Nanobody variants against an Imm50 family immunity protein

The target was an Imm50 family immunity protein, with the sequence: MAWASLLHNSEGISAVYGGDVPDLRDVQVHEVALLRDGPTLKIRLDLPGYPEAPPRKWALQGFNTVQVEFSFGALREVLVEGFSVEVRADISVGEEDGRVKLGVSAEGVRIEAVAETFYLSKISAYTDGPSSAL

The starting nanobody was: QVQLQESGGGLVQAGGSLRLSCAASERIFDIYFPGWYRQAPGKEREFVATIIGDEYRDYADSVKGRFTISRDNAKNTVYLQMNSLKPEDTAVYYCAAERIIGGKSTTYWGQGTQVTVSS

The two are predicted to dock like this:
């Protein structure tokens, strides 16, 4: 779980997943946004696994999918090549020279960023429809 | 060198309002996330509020709905608007700037400003 430990507010993930944080492989990316405040790159995605012991509020509602929004703030470098209506990506987050490096790789999509901060902006759950999953 | 300077503390009657400010000597809040903590006599320092990024605000339960944290990036300044003040809000309030990566924390603290709420 190297990526989760790099979050400023990593408790937001560990409270949901404990020590079983999923890798960011083959994840559905819903949104990538560049904001001049920061400047910031935000990425909203579904985590590839639902927690074994979800928060009771989520369990009572029958949710099966966790969605997160990550933010990369005080951007130093950003490259975005391509985007599409369907983005299933491998995502890497690492630390280099006290900064955070983001890599997003999918068919026809390449996103790279270097940021001073990495934090969880939002975490929620929902039910993904069974017939629309295909 | 990073310096954080709080201002706006003072004496106020219960039900009143105060606005605290925390000015930074550099653009520290571009990289470090601001927060407010408080410490009453004989008690441990406790979390009050923080801004993470530009839109996520978190508050201690004891102040939710009454306190609002905000920032003005052009002025390198963070504010705490404190409404509906109660005697139990009496404390020294500290501004903090914090960055956590990989479980390693770097925190800068201000000197504190006294808030006293009389009944």
């Amino acid at each position: 779980m190297a990526w989760a430990s790099l979050l400023h507010n990593s408790e937001g993930i560990s409270a949901v997943y404990g020590g079983d944080v999923p890798d960011l492989r083959d994840v559905q990316v819903h949104e990538v946004a560049l904001l001049r405040d920061g400047p910031t790159l935000k990425i909203r995605l579904d985590l590839p696994g639902y927690p074994e012991a979800p928060p009771r509020k989520w369990a009572l509602q029958g949710f099966n999918t966790v969605q997160v929004e990550f933010s990369f703030g005080a951007l130093r470098e950003v490259l975005v090549e391509g985007f599409s209506v369907e983005v299933r990506a491998d995502i890497s987050v690492g630390e280099e020279d006290g900064r955070v490096k983001l890599g997003v790789s999918a068919e026809g999509v390449r996103i790279e960023a270097v940021a001073e901060t990495f934090y969880l902006s939002k975490i929620s759950a929902y039910t993904d429809g069974p017939s629309s999953a295909l | 060198q990073v310096q954080l300077q709080e201002s706006g503390g003072g004496l106020v009657q219960a039900g009143g309002s105060l606005r605290l400010s925390c000015a930074a000597s550099e653009r520290i809040f571009d990289i470090y996330f601001p927060g407010w903590y408080r410490q009453a006599p004989g008690k441990e320092r406790e979390f009050v509020a923080t801004i993470i990024g530009d839109e996520y605000r978190d508050y201690a339960d004891s102040v939710k709905g009454r306190f609002t944290i905000s920032r003005d990036n052009a002025k390198n300044t963070v504010y705490l608007q404190m409404n509906s003040l109660k005697p139990e809000d009496t404390a020294v309030y500290y501004c903090a700037a914090e960055r956590i990566i990989g479980g390693k924390s770097t925190t800068y603290w201000g000197q504190g400003t006294q808030v006293t709420v009389s009944s």

All structures and binding effects described here were predicted by computation, not measured.

From what the model said, the first trial's mutations, Arg99Tyr and Gly102Met in CDR3, likely diminished binding greatly. Binder Arg99 had formed a salt bridge with target Glu116 and hydrogen bonds to the backbone of target Gly98 and Glu116, while Gly102 had shared a backbone hydrogen bond with target Ser5. The variant could not be placed reliably, and the starting design remained the parent.

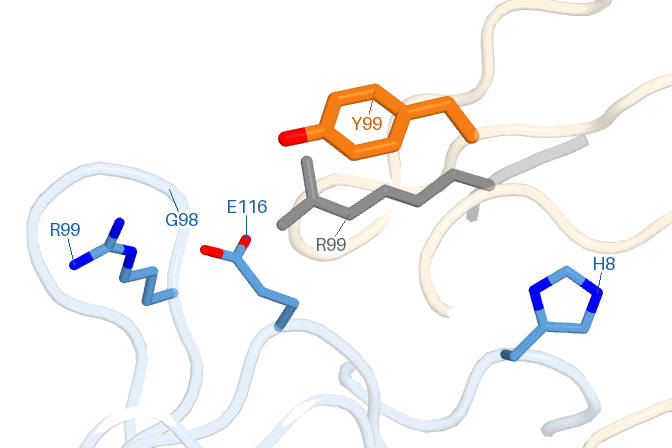
Arg99Tyr overlaid on the parent's pose, with the old side chain gray, the new one orange, and target His8, Gly98, Arg99 and Glu116 blue. Dashes in these pictures mark polar contacts in a single prediction; only those that persist from model to model count as bonds in the text.

In trial 2 the binder was altered by Arg99Thr and Ile100Trp. Its predicted grip loosened sharply. Threonine lacks arginine's reach and charge, and tryptophan is much bulkier than Ile100, which had rested against target His8 and hydrogen-bonded to it through the backbone. Either could have been responsible, since no dependable binding geometry emerged.

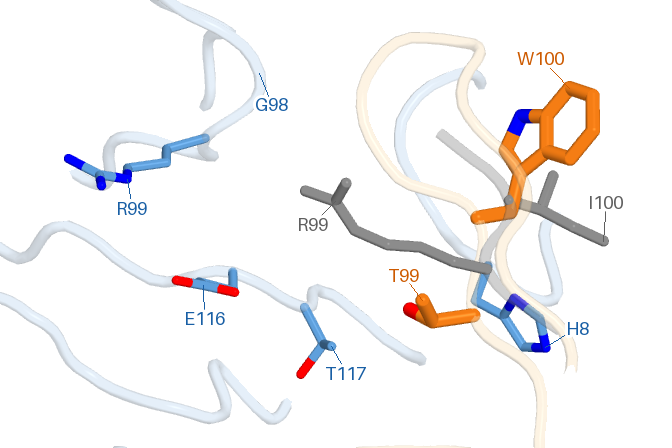
Arg99Thr and Ile100Trp near target His8, Gly98 and Glu116.

Trial 3 paired Asp54Asn in CDR2 with Ile101Leu in CDR3, and the computed consequence for complex formation was a gain. Asp54 had sat near the like charge of target Asp37, whereas neutral Asn54 made no lasting contact. Ile101 had leaned on target Glu95; leucine, which branches farther from the backbone, also reached the target's hydrophobic Leu6 and Val100. Less repulsion or better packing may have outweighed the loss of binder Gly102's hydrogen bond. This variant became the parent.

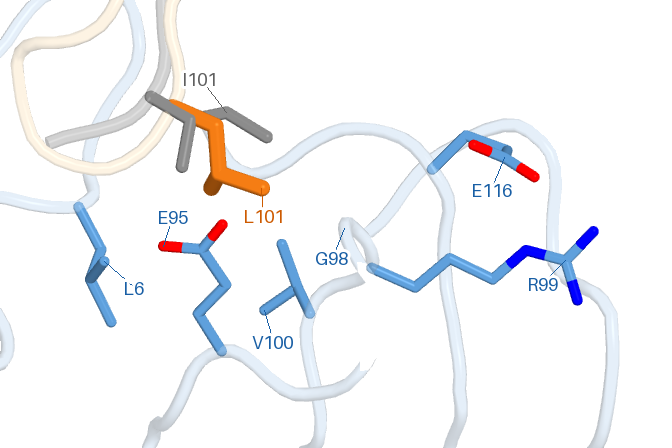
Ile101Leu among target Leu6, Glu95 and Val100.

Arg99Asn and Ile100Gln, in trial 4, were predicted to render the binder far less potent than the parent. Asn99 only grazed target His8 and Glu116, without arginine's salt bridge and hydrogen bonds, and Gln100 gave up the packing against His8. Binder Leu101 also exchanged target Leu6 for Gly98. These neutral amides apparently could not hold CDR3 against the target as well.

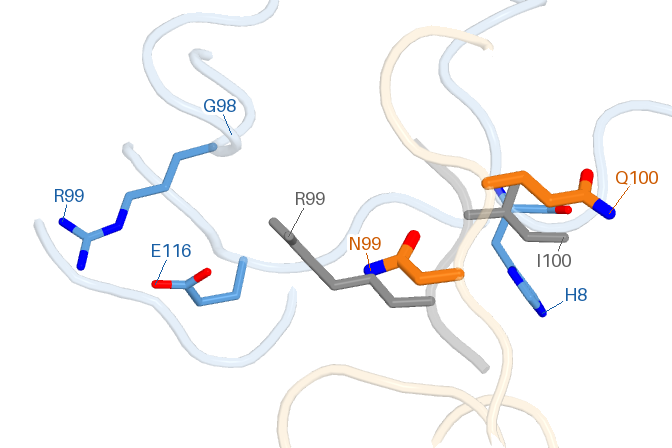
Arg99Asn and Ile100Gln near target His8, Gly98 and Glu116.

According to the model, Asn54Asp with Glu98Thr in trial 5 likely had no appreciable effect on binding, so the parent stayed. Asp54 again lay near target Asp37, and binder residue 98, in CDR3, only brushed target His8 in either form. Unless threonine masked a penalty, the repulsion cost little, which suggested that Leu101 had mattered more in trial 3.

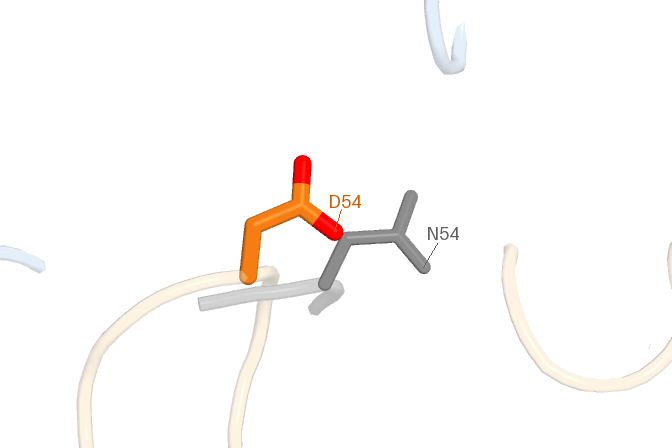
Asn54Asp, with no target residue near enough to be drawn.

Trial 6 altered the binder by Phe33Ile in CDR1 and Arg99Lys. Its modelled grip loosened. Phe33 had lain against target His8, Thr117 and Tyr119, while isoleucine reached only His8. Lys99 preserved the salt bridge to target Glu116 and the backbone hydrogen bonds, which may explain why this loss was milder than those accompanying uncharged residues at 99. The cost could not be assigned to either mutation alone.

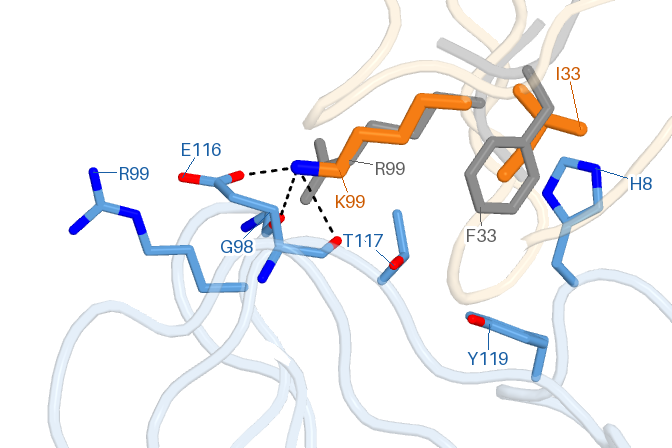
Phe33Ile and Arg99Lys with target His8, Glu116, Thr117 and Tyr119.

For Phe33Arg and Gly103Gln in trial 7, the predicted consequence for complex formation was a loss. Arg33 traded the aromatic ring's packing for a hydrogen bond to the backbone of target His8. In CDR3, Gly103 had skimmed target Ser5, and glutamine found no stable partner. Elsewhere, binder Leu101 exchanged target Val100 for Gly98, and binder Asp58 approached the like charge of target Glu11, so the cost may have been spread across the interface.

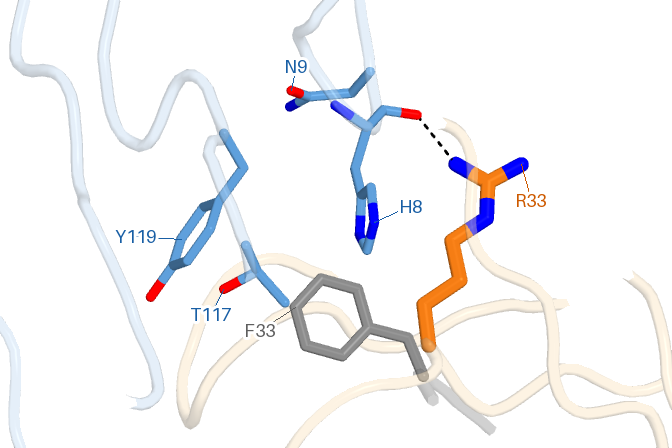
Phe33Arg beside target His8, Asn9, Thr117 and Tyr119.

In trial 8, Ile52Asn and Glu55Gln in CDR2 were expected to leave the binder much less potent than the parent. Ile52 had nestled against target His8, Asn9 and Tyr119, and polar asparagine retained only Tyr119. Gln55 reduced a salt bridge with target Lys42 to a hydrogen bond, though it also removed a like charge near target Glu69. Lost hydrophobic packing and lost charge pairing were both plausible causes.

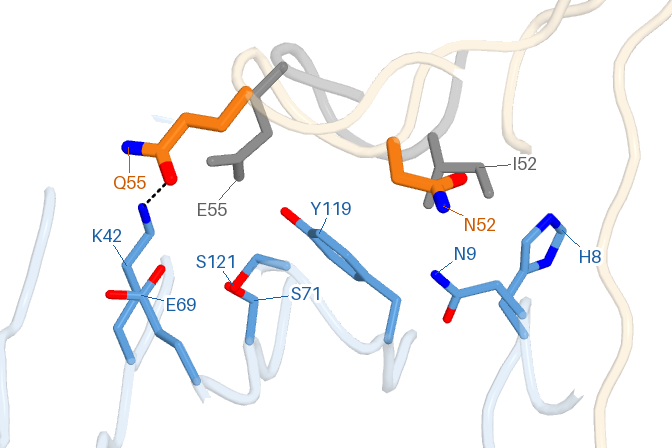
Ile52Asn and Glu55Gln with target His8, Asn9, Lys42, Glu69 and Tyr119.

The model indicated that Ile52Thr and Leu101Asn, in trial 9, likely diminished binding severely. Both put polar groups where aliphatic side chains had met the target, Ile52 around His8 and Tyr119, and Leu101 around Leu6 and Val100. The variant had no trustworthy placement, so the loss of that packing was an inference from chemistry.

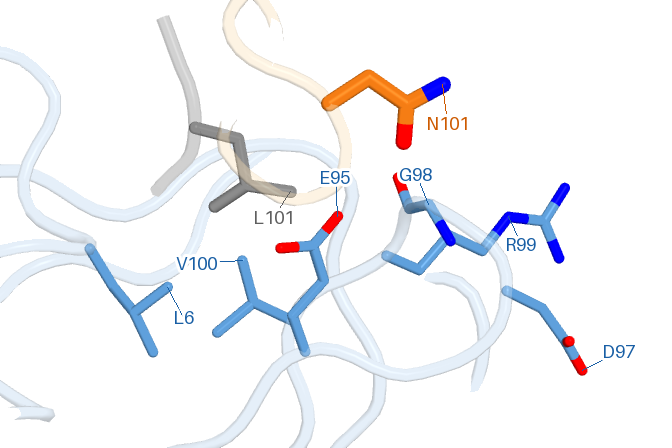
Leu101Asn overlaid on the parent's pose, near target Leu6, Glu95 and Val100.

The binder was altered by Phe33Pro and Glu98Thr in trial 10. Its predicted grip tightened, and both mutations were carried forward. Proline kept the contact with target His8 but gave up Thr117 and Tyr119, while Thr98 hardly met His8, so the direct contacts did not explain the gain. Proline's rigidity may have repositioned the loops, since binder Asp30 now settled against target Gly38 and binder Tyr56 against target Asn9, but neither mutation was tested alone.

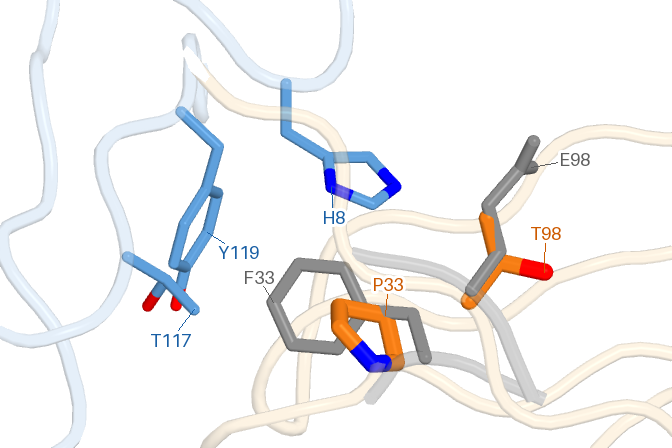
Phe33Pro and Glu98Thr near target His8, Thr117 and Tyr119.

Trial 11 combined Asp30Ser in CDR1 with Gly102Trp, and the computed result for complex formation was a large loss. Ser30 made only glancing contacts where aspartate had fitted against target Gly38. Unlike glycine, Trp102 pressed against target Leu6 and Glu95 and hydrogen-bonded to the latter, but neighbouring binder Leu101 lost target Arg99 and Val100. The large ring may have won its contacts by crowding the leucine.

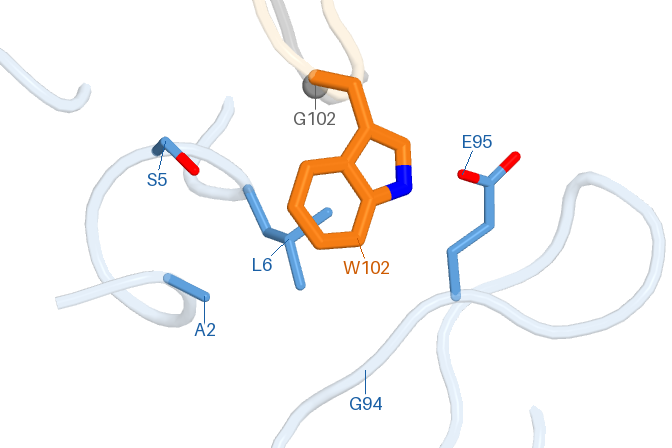
Gly102Trp beside target Ser5, Leu6 and Glu95.

Glu55Gln and Gly102Val, in trial 12, were predicted to leave the binder about as potent as the parent, which was retained. Gln55 lay against target Tyr119 instead of bonding to target Lys42 and Ser121. Val102 met target Glu95 and binder Tyr56 gained Tyr119, while binder Leu101 lost target Leu6, Arg99 and Val100. Gains and losses may have cancelled. The tolerance of Gln55 here pointed to Ile52Asn as the likelier problem in trial 8.

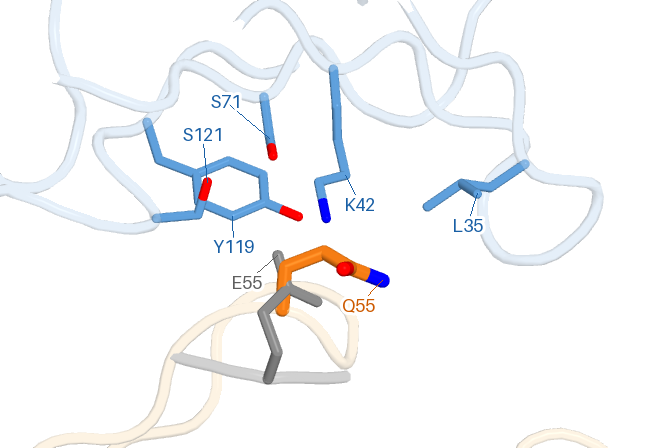
Glu55Gln with target Lys42, Tyr119 and Ser121.

From what the model said, Ile52Thr and Leu101Asp in trial 13 likely diminished binding greatly. Leu101 had occupied a patch formed by target Leu6, Glu95, Gly98, Arg99 and Val100. Aspartate there would bring a negative charge against hydrophobic side chains and near Glu95, while threonine would offer less nonpolar surface at 52. These reasons remained inferences, because the model did not settle on a convincing complex.

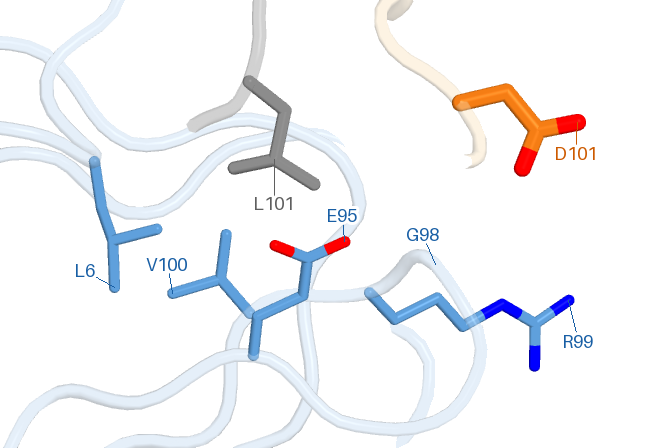
Leu101Asp overlaid on the parent's pose, among target Leu6, Glu95 and Val100.

In trial 14 the binder was altered by Glu55Asp and Ile100Lys. Its computed grip tightened, making this the new parent. The shorter Asp55 kept the salt bridge to target Lys42 and hydrogen-bonded to target Tyr119 in place of Ser121, although it lay near the like charge of target Glu69. Lys100 still rested on target His8, without the backbone hydrogen bond. Binder Tyr56 also gained contact with Tyr119, suggesting a closer CDR2 fit, though the mutations' contributions were not separated.

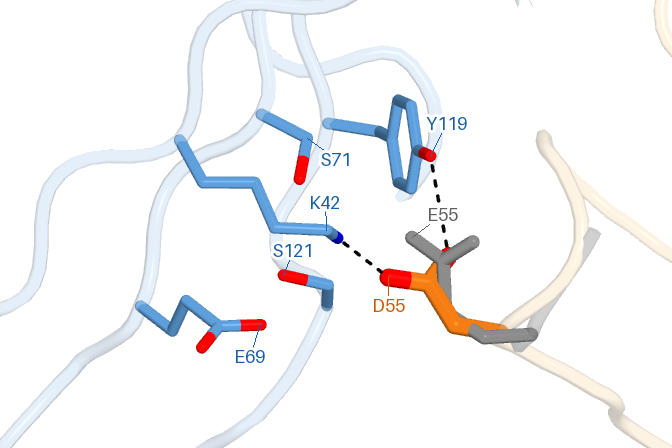
Glu55Asp with target Lys42, Glu69, Tyr119 and Ser121.

Trial 15 introduced Asn54Ile and Tyr56Phe in CDR2, with essentially no predicted difference in complex formation, and the parent stayed. Where asparagine had made scant contact, Ile54 lay against target Asp37 and Thr40 and formed a backbone hydrogen bond with target Tyr119. Phe56 kept tyrosine's contacts with target Asn9 and Tyr119, suggesting the hydroxyl was dispensable. Any benefit may have been offset as binder Asp30 lost target Gly38 and Thr117, and binder Leu101 lost target Leu6.

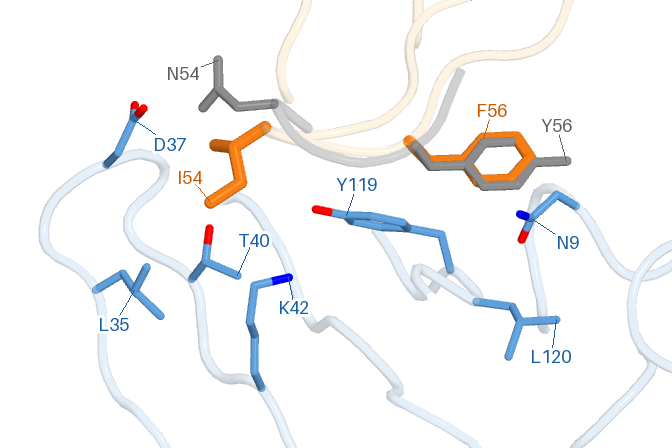
Asn54Ile and Tyr56Phe near target Asn9, Asp37, Thr40 and Tyr119.

Asp30Ser and Leu101Ile, in trial 16, were expected to render the binder less potent than the parent. Serine gave up Asp30's packing against target Gly38 and its backbone hydrogen bond with target Thr117. Isoleucine held target Glu95, Arg99 and Val100 but missed Leu6 and Gly98. Either mutation could have been responsible, though the result agreed with trial 3 in suggesting that side-chain shape mattered at 101.

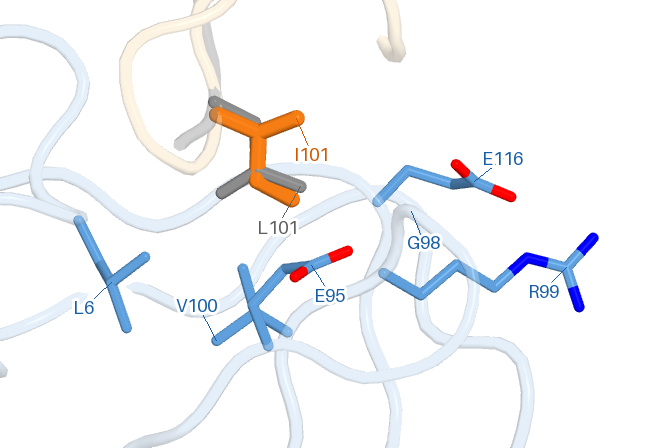
Leu101Ile among target Leu6, Glu95, Gly98 and Val100.

By the model's account, Pro33Phe and Ile52Ala in trial 17 likely diminished binding. Phenylalanine regained target Thr117 and Tyr119, but binder Asp30 lost its backbone hydrogen bond with Thr117. The small Ala52 reached Tyr119 but no longer target His8 or Asn9. As alanine is nonpolar, position 52 seemed to need bulk as well as hydrophobicity, although removing the proline may also have contributed.

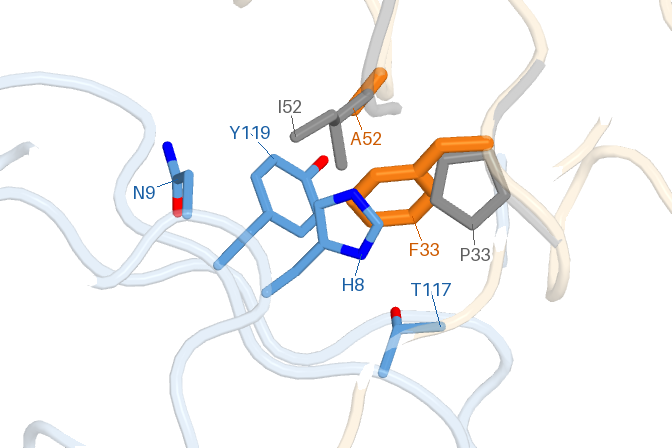
Pro33Phe and Ile52Ala with target His8, Asn9, Thr117 and Tyr119.

The best design came from trial 14 and was predicted to bind far better than the start. It carried Phe33Pro, Asp54Asn, Glu55Asp, Glu98Thr, Ile100Lys and Ile101Leu, giving the sequence: QVQLQESGGGLVQAGGSLRLSCAASERIFDIYPPGWYRQAPGKEREFVATIIGNDYRDYADSVKGRFTISRDNAKNTVYLQMNSLKPEDTAVYYCAATRKLGGKSTTYWGQGTQVTVSS

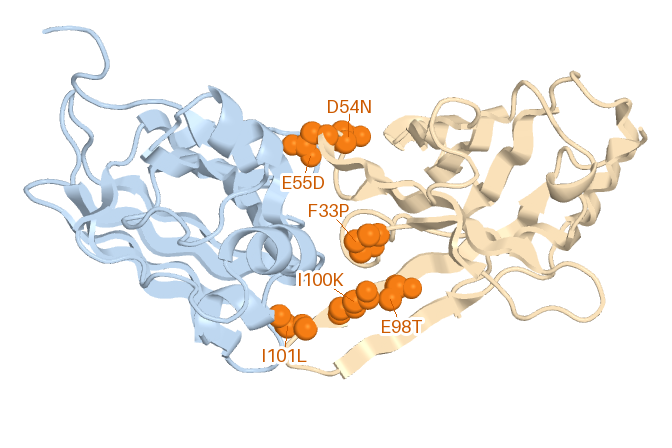
The whole final complex, with the target pale blue, the binder pale orange and the side chains that differ from the start as orange spheres.

Although mutations were always tested in pairs, the predictions favored an interface carried by binder positions 99, 101 and 52. At 99 they favored a long, positive side chain, with arginine the best supported, to pair with target Glu116 and bond to the nearby backbone. At 101 they favored leucine, reaching target Leu6 and Val100, and at 52 a bulky aliphatic residue such as isoleucine against target His8, Asn9 and Tyr119.

Around these, the favored binder had Asp30 against target Gly38 and Thr117, Pro33 and Lys100 on target His8, a short acid at 55 facing target Lys42, and an aromatic ring at 56 against target Asn9 and Tyr119. Position 54 appeared tolerant. The predictions disfavored variants with an uncharged residue at 99, a polar or acidic one at 101, a small or polar one at 52, or serine at 30. Larger side chains at 102 added contacts while Leu101 lost some of its own, and those variants brought no predicted gain.